# Substitutions in a minibinder against phosphopantetheine adenylyltransferase

The target is phosphopantetheine adenylyltransferase from Terrabacteria group bacterium ANGP1.

Target sequence: MRENTLAIALYPGSFDPVHNGHLDIIERARRMARRVVVGVATNVEKEPMFSIADRVAMLRAATERAGVEVMSFGGLTVDFAHRLGATVIVKGLRAMMDFEYELKMAAMNKRLRPDIETIFMMTAPEWAYLSSTLIREVARFGGSVSGLIPASVEQRLVKRVRSQRKG

Starting binder sequence: SETDRKIERLAARNQAIVQRLNPDAIVTRRLLPPPDPNDDDFVNYRITVIYPDGSTFSIIIQFIPKPRR

The two are predicted to dock like this:
């Protein structure tokens, strides 16, 4: 029987790079929706560390067994959700994130596309302070991010940081 | 249980934030059944805003009651 798992869900983000907090949310979204699209937003970052193609590739590798789709998109998240036929946008809430800000964004999204709902997933405690910005910053200063991101992502991150230092 | 009470308190805090931002609305919170009855590792609440004109806005907030492996 199809309970509450029938919605097509969109999980949008920059994923620059993907980290274990994102993967936790993706796994949880897949357990509640039959179809999950992980959407890499193209026009969010001023100075992205990784190209869109690299971010999509890293996500696809990290989610190979999760049964999700990875796509890039431009423009408003709710317009992309509409084009997908998604009825749910998934957003992670970290312990340090401003719920009030995210609530305002969800209300605006509802105004723009009334048939699309937002689900907030509270980040698991072990990932609560994790962000791609923190991952990039730690790596730039030579700190270890092992255990916070997939090993394959870490390899790309270390290589990317080394090339930036040479420049 | 103690975990259930902690999650209920967190959900009530989120409801209070929603109410503060919508002072003229009725704001409710409802515990939802699991999206998949074979997978009950999550606790989902719906928070609904009912505006004076009868229109509504809602969100779902999901908690994890235990650390996962």
């Amino acid at each position: 029987m199809r309970e509450n798992t029938l919605a097509i869900a969109l999980y949008p983000g920059s994923f620059d790079p993907v980290h274990n907090g994102h993967l936790d949310i993706i796994e949880r979204a897949r357990r509640m929706a039959r179809r999950v699209v992980v959407g890499v937003a193209t026009n969010v970052e001023k100075e992205p560390m990784f190209s869109i193609a690299d971010r999509v590739a890293m996500l696809r590798a990290a989610t190979e067994r999760a049964g999700v789709e990875v796509m890039s998109f431009g423009g408003l998240t709710v317009d992309f959700a509409h084009r997908l036929g998604a009825t749910v946008i998934v957003k992670g809430l970290r312990a340090m994130m401003d719920f009030e800000y995210e609530l305002k964004m969800a209300a605006m999204n509802k105004r723009l596309r009334p048939d699309i709902e937002t689900i907030f997933m509270m980040t698991a405690p072990e990932w609560a302070y994790l962000s791609s910005t923190l991952i990039r910053e730690v790596a730039r200063f030579g700190g270890s991010v092992s255990g916070l991101i997939p090993a394959s992502v870490e390899q790309r991150l270390v290589k990317r940081v080394r090339s930036q230092r040479k420049g | 249980s103690e975990t259930d009470r902690k999650i209920e308190r967190l959900a009530a805090r989120n409801q209070a934030i929603v109410q503060r931002l919508n002072p003229d609305a009725i704001v409710t919170r409802r515990l939802l059944p699991p999206p998949d009855p074979n997978d009950d590792d999550f606790v989902n609440y719906r928070i609904t805003v009912i505006y004076p004109d009868g229109s509504t806005f809602s969100i779902i907030i999901q908690f994890i009651p235990k650390p996962r492996r």

All structures and binding effects described here are computed predictions, and nothing has been measured.

Variant 1. F42Y adds a hydroxyl to the binder's Phe42, a loop residue that rests against Arg28 and Arg31 on a target helix. By the model, the variant is about as likely to bind as the starting design, which remains the parent, the best design so far and the basis for the next variant. Tyr42 keeps both contacts and adds a hydrogen bond to Arg31. An exposed hydrogen bond often gains little because it replaces bonds to water, which may be the case here.

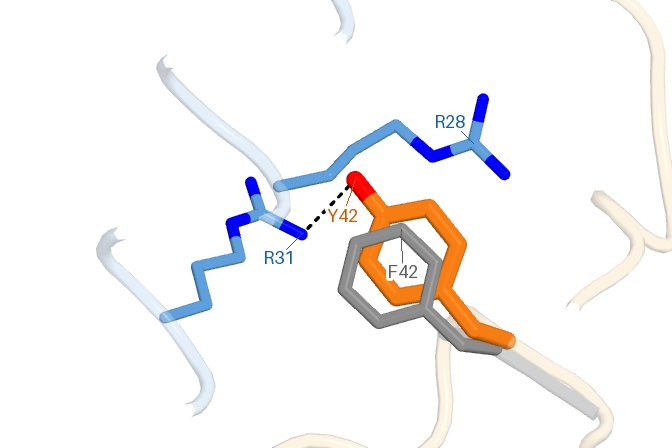
F42Y beside the target's Arg28 and Arg31, with the old side chain in gray, the new one in orange and target residues in blue. Throughout, dashed lines are the polar contacts of just the one model drawn; the text goes by what most predictions agree on, which may be fewer bonds.

Variant 2. N14Q lengthens Asn14, in the binder's first helix, where it touches the target's Phe99. The model finds this variant far less likely to bind, and the parent stays. The binder cannot be placed reliably on the target, so there are no new contacts to interpret. One possibility is that the longer side chain pushes its polar amide into a nonpolar patch, where it would lack hydrogen-bond partners.

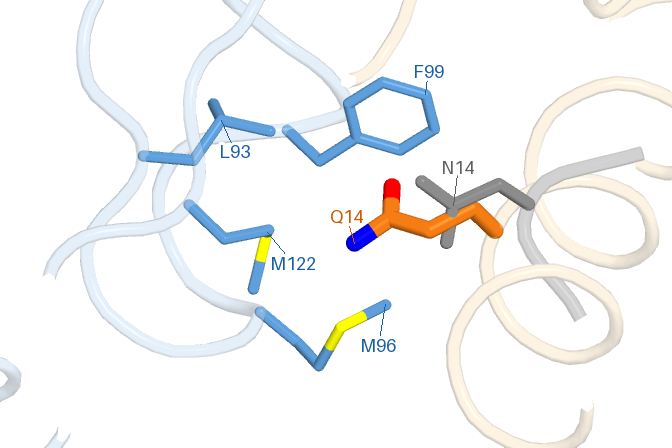
N14Q with the target's Leu93, Met96, Phe99 and Met122.

Variant 3. R13Q+V18A+I59V changes the binder's first helix and third strand together. In the helix, Arg13 has no lasting target contact, while Val18 lies against the target's Phe99 and Leu103. In the strand, Ile59 meets Phe99, Leu103 and Phe120. The combination is far more likely to bind, by the model, and becomes the parent. Gln13 reaches the target's Met96, Ala18 only grazes Leu103, and Val59 keeps Leu103 and Phe120 but leaves Phe99. The binder's Ile17 and Leu21 also gain contacts, with the target's Glu100 and Lys104 respectively. Smaller side chains at 18 and 59 may let the helix settle closer, but no substitution can be credited separately.

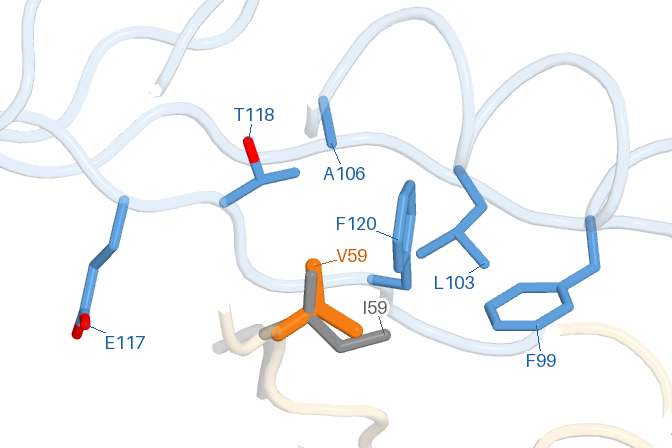
I59V with nearby target residues, including Phe99, Leu103 and Phe120.

Variant 4. I60Y puts an aromatic ring on the binder's third strand. Ile60 touches the target's Ile119, and its backbone hydrogen-bonds to Thr118 and Phe120, pairing a binder strand with a target strand. The predicted likelihood of binding hardly moves, and the parent is kept. Tyr60 preserves these interactions and also reaches Glu117. The backbone pairing, which is common to both residues, probably matters more than the added surface.

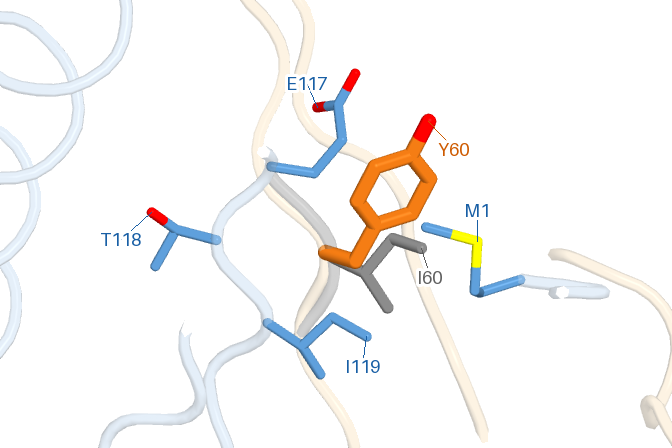
I60Y beside the target's Glu117, Thr118 and Ile119.

Variant 5. Q62E introduces a negative charge further along that strand. The binder's Gln62 hydrogen-bonds to the target's Arg28, lies against Met121, and pairs through its backbone with Phe120 and Met122. The model rates the variant about as likely to bind as the parent, so it is not carried forward. Glu62 retains the pairing and the Met121 contact, and engages Arg28 through a salt bridge and a hydrogen bond involving backbone. The attraction may be offset by the cost of stripping water from a charged group.

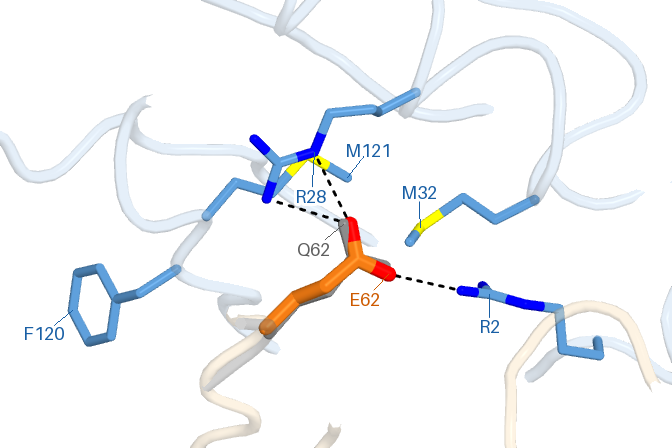
Q62E with nearby target residues, including Arg28, Phe120 and Met121.

Variant 6. D39E adds a methylene to Asp39, a binder loop residue that forms a salt bridge with the target's Arg31. Binding becomes far less likely, by the model, and Asp39 is retained. No trustworthy arrangement of the complex emerges, so contacts cannot explain the drop. Since the charge is unchanged, the loop may depend on aspartate's shorter reach or its backbone preferences.

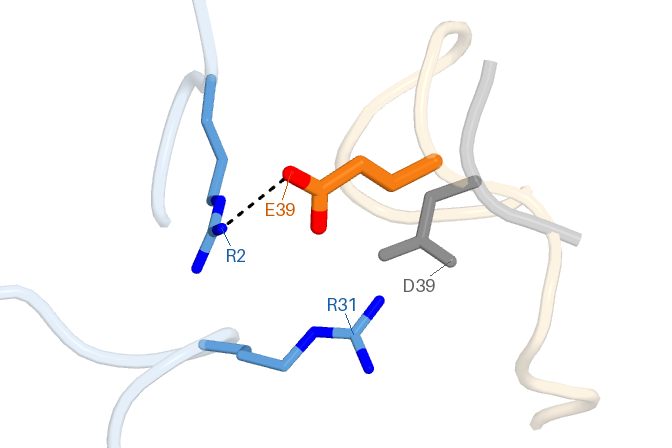
D39E with the target's Arg2 and Arg31.

Variant 7. N44F replaces Asn44, on the binder's second strand, which makes no consistent contact with the target. This variant is more likely to bind, by the model, and takes over as the parent. Phe44 settles against the target's Met32, on the helix that carries Arg28 and Arg31. Methionine's flexible, sulfur-containing side chain is a good partner for an aromatic ring, so the gain plausibly comes from covering nonpolar surface that asparagine left unused.

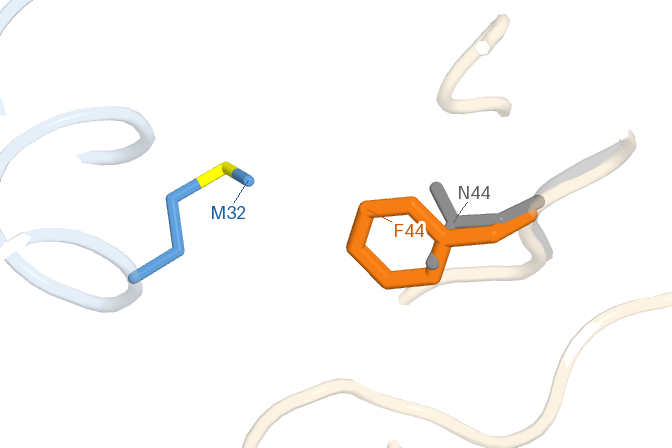
N44F beside the target's Met32.

Variant 8. L10R+R46Y+V59M alters three parts of the binder. Leu10, in the first helix, brushes the target's Met96. Arg46, on the second strand, forms a salt bridge with Glu117, and Val59 sits against Leu103 and Phe120. Together the substitutions make binding far less likely in the model, and none is kept. Arg10 still only brushes Met96, Tyr46 has no stable target contact, and Met59 adds Phe99 to the contacts valine made. The lost salt bridge, crowding at 59 and a charge near Met96 are all possible causes, and this variant cannot separate them.

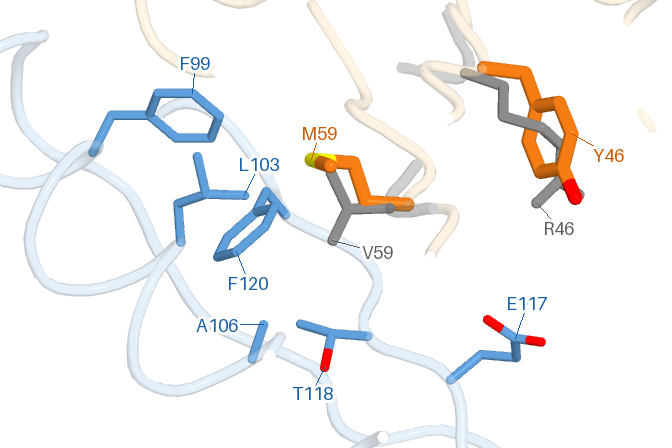
V59M and R46Y with nearby target residues, including Phe99, Leu103, Glu117 and Phe120.

Variant 9. F57M trades a ring for a flexible chain on the binder's third strand, where Phe57 covers the target's Leu103, Ala106, Ala107 and Lys110. The model sees essentially no change in how likely binding is, so the parent stands. Met57 covers the same residues, and the binder's Val59 picks up Phe99. This stretch of target helix seems to need nonpolar bulk, with no special requirement for a ring.

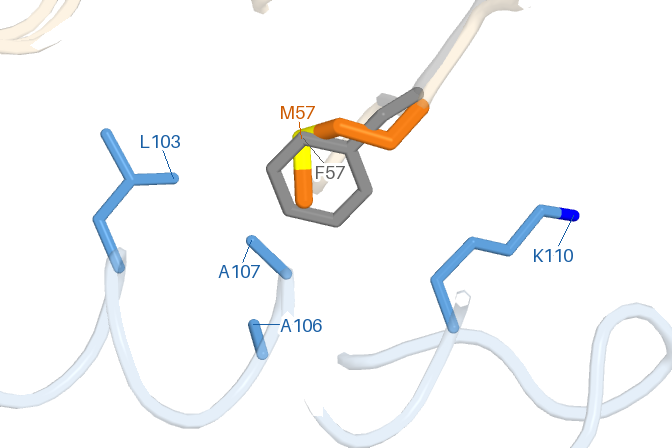
F57M against the target's Leu103, Ala106, Ala107 and Lys110.

Variant 10. F42L removes the ring from the binder's Phe42, which lies against the target's Arg28 and Arg31. The result is less likely to bind, by the model, and Phe42 stays. Leu42 keeps Arg31 but loses Arg28, although the binder's Val59 again gains Phe99. Since tyrosine was tolerated here, the site appears to prefer an aromatic ring, whose broad face suits the flat, positively charged end of arginine.

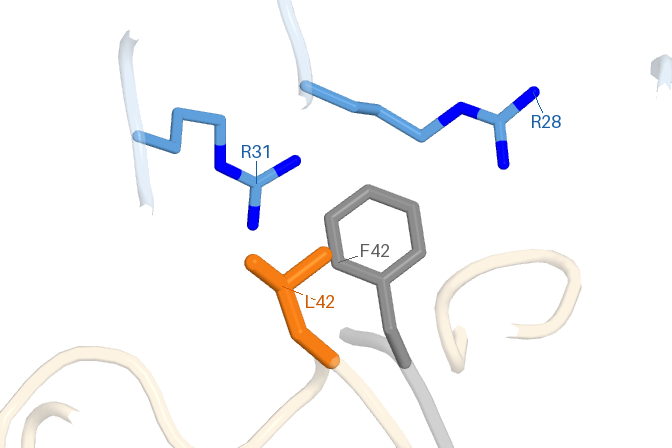
F42L beside the target's Arg28 and Arg31.

Variant 11. N14M places a nonpolar side chain at the binder's Asn14, which in the current parent touches the target's Met96 and Phe99. The model judges it more likely to bind, making this the new parent. Met14 keeps both contacts and extends to Met122. The binder's Leu10 now rests properly against Met96, while its Ile61 loses Phe99. Glutamine has a similar length yet fared very poorly, so nonpolar character probably explains the gain, though the two were tried in different parents.

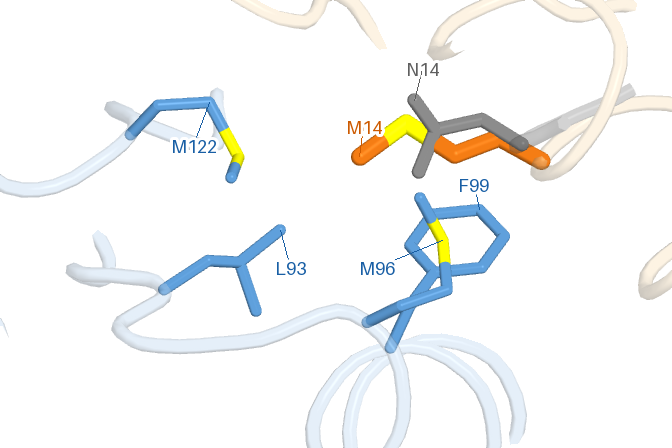
N14M with the target's Leu93, Met96, Phe99 and Met122.

Variant 12. I60A trims the binder's Ile60 to a methyl group at the point where it touches the target's Ile119 and pairs with Thr118 and Phe120. By the model, binding is about as likely as before, and the parent is unchanged. Ala60 gives up Ile119 but keeps the backbone hydrogen bonds, which suggests that the side-chain contact contributes little.

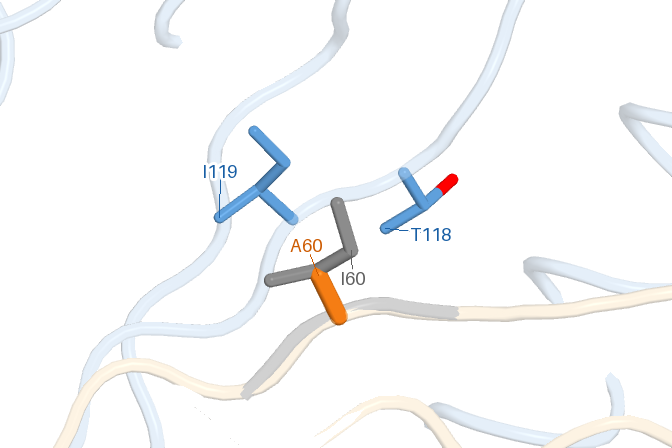
I60A beside the target's Thr118 and Ile119.

Variant 13. I60L moves the branch point of the same binder residue, Ile60, next to the target's Ile119. Variant and parent are about equally likely to bind in the model, so isoleucine remains. Leu60 reproduces both the Ile119 contact and the strand pairing. With tyrosine, alanine and leucine all accepted, this position appears to work mainly through its backbone.

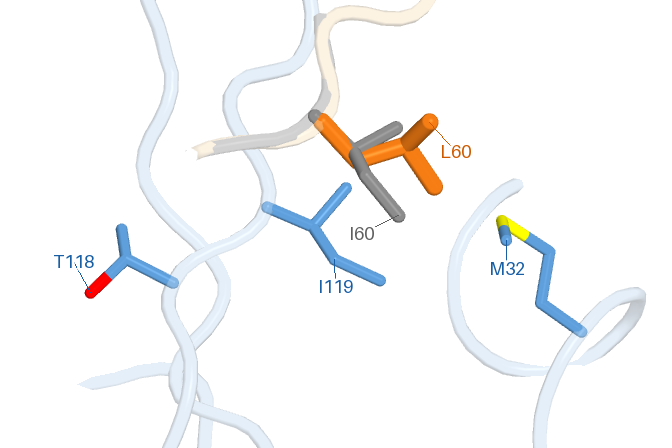
I60L with the target's Met32, Thr118 and Ile119.

Variant 14. L10Q makes the binder's Leu10 polar where it rests on the target's Met96. The predicted chance of binding stays about level, and the substitution is not adopted. Gln10 still contacts Met96. Position 10 probably lies at the rim of the patch, where an amide can stay in water while the carbons beneath it touch the target.

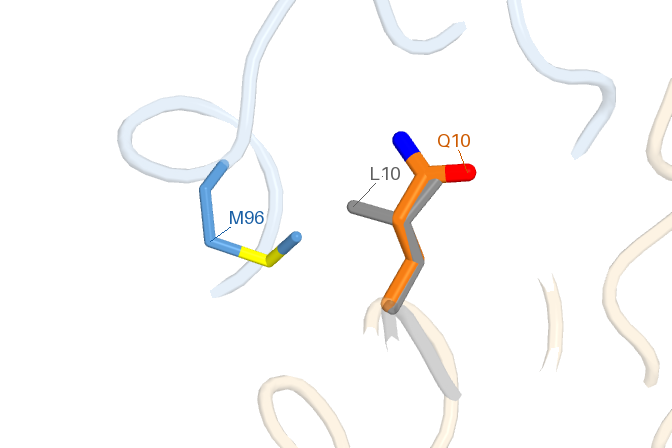
L10Q beside the target's Met96.

Variant 15. I17Y+I60V+Q62M combines one helix and two strand substitutions. The binder's Ile17 touches the target's Met96, Phe99 and Glu100, Ile60 touches Ile119, and Gln62 lies against Met121 and hydrogen-bonds to Arg28. The model makes this combination less likely to bind, so the parent holds. Tyr17 meets the same residues as isoleucine, and Val60 loses Ile119. Met62 lies against Arg28, Met32 and Met121 without the hydrogen bond to Arg28, while the backbone pairing survives at both 60 and 62. Given the tolerance at 60, the bulk of Tyr17 or the lost hydrogen bond seems a likelier cause, but neither is isolated.

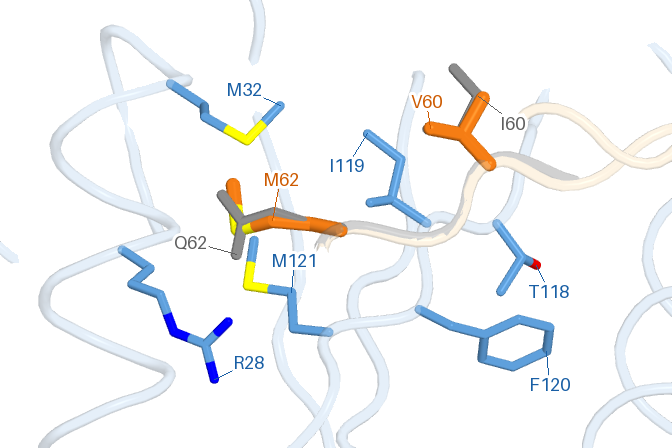
Q62M and I60V with nearby target residues, including Arg28, Met32, Ile119 and Met121.

Variant 16. A18Q enlarges Ala18, in the binder's first helix, which only skims the target's Leu103. Binding is less likely, by the model, and alanine is kept. Gln18 makes fuller contact with Leu103, but the binder's Leu21 loses Lys104 and its Phe57 loses Leu103. The larger, polar side chain seems to gain its own contact by displacing its neighbors from the target.

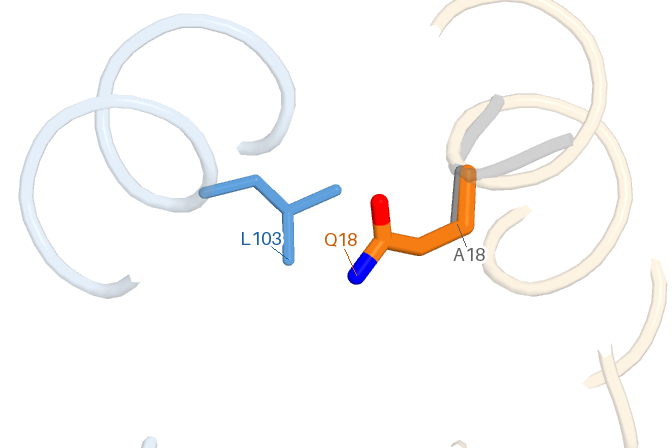
A18Q beside the target's Leu103.

The best design overall is variant 11, which carries R13Q+N14M+V18A+N44F+I59V relative to the start. By the model, it is far more likely to bind than the starting design, and its interface is predicted with confidence.

Final binder sequence: SETDRKIERLAAQMQAIAQRLNPDAIVTRRLLPPPDPNDDDFVFYRITVIYPDGSTFSVIIQFIPKPRR

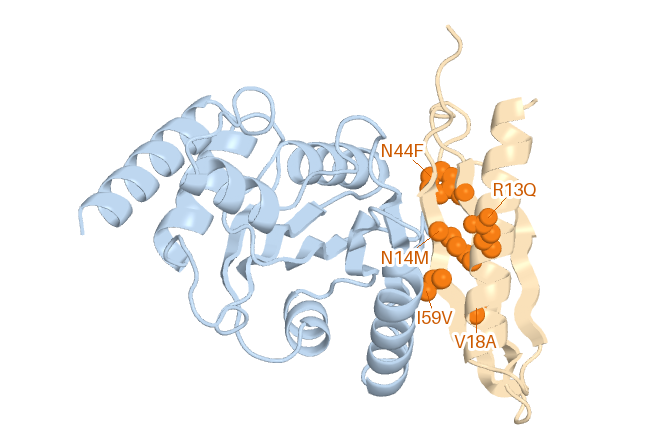
The whole final complex, with the target in pale blue, the binder in pale orange and the side chains that differ from the start as orange spheres.

The predictions favor a binder that pairs with the target's strand from Thr118 to Met122 and covers the nonpolar surface around Met96, Phe99 and Leu103. Binder positions 60 and 62 supply the backbone pairing, with Ile61 and Phe63 against the target's Met122. Position 60 accepts varied side chains, and 62 does equally well with glutamine or glutamate facing Arg28. On the nonpolar surface, the model favors methionine at 14, a bulky nonpolar residue at 57 and small side chains at 18 and 59, although Ala18 and Val59 were introduced only together with Gln13. Position 10 takes leucine or glutamine.

At the target's Arg28, Arg31 and Met32, the predictions favor an aromatic ring at binder position 42, phenylalanine at 44 and aspartate at 39. The best design also keeps salt bridges from the binder's Arg20, Asp41 and Arg46 to the target's Glu100, Arg31 and Glu117 respectively, none of them tested alone. The substitutions to avoid, by the model, are glutamine at 14 or 18, glutamate at 39 and leucine at 42, along with the combinations L10R+R46Y+V59M and I17Y+I60V+Q62M.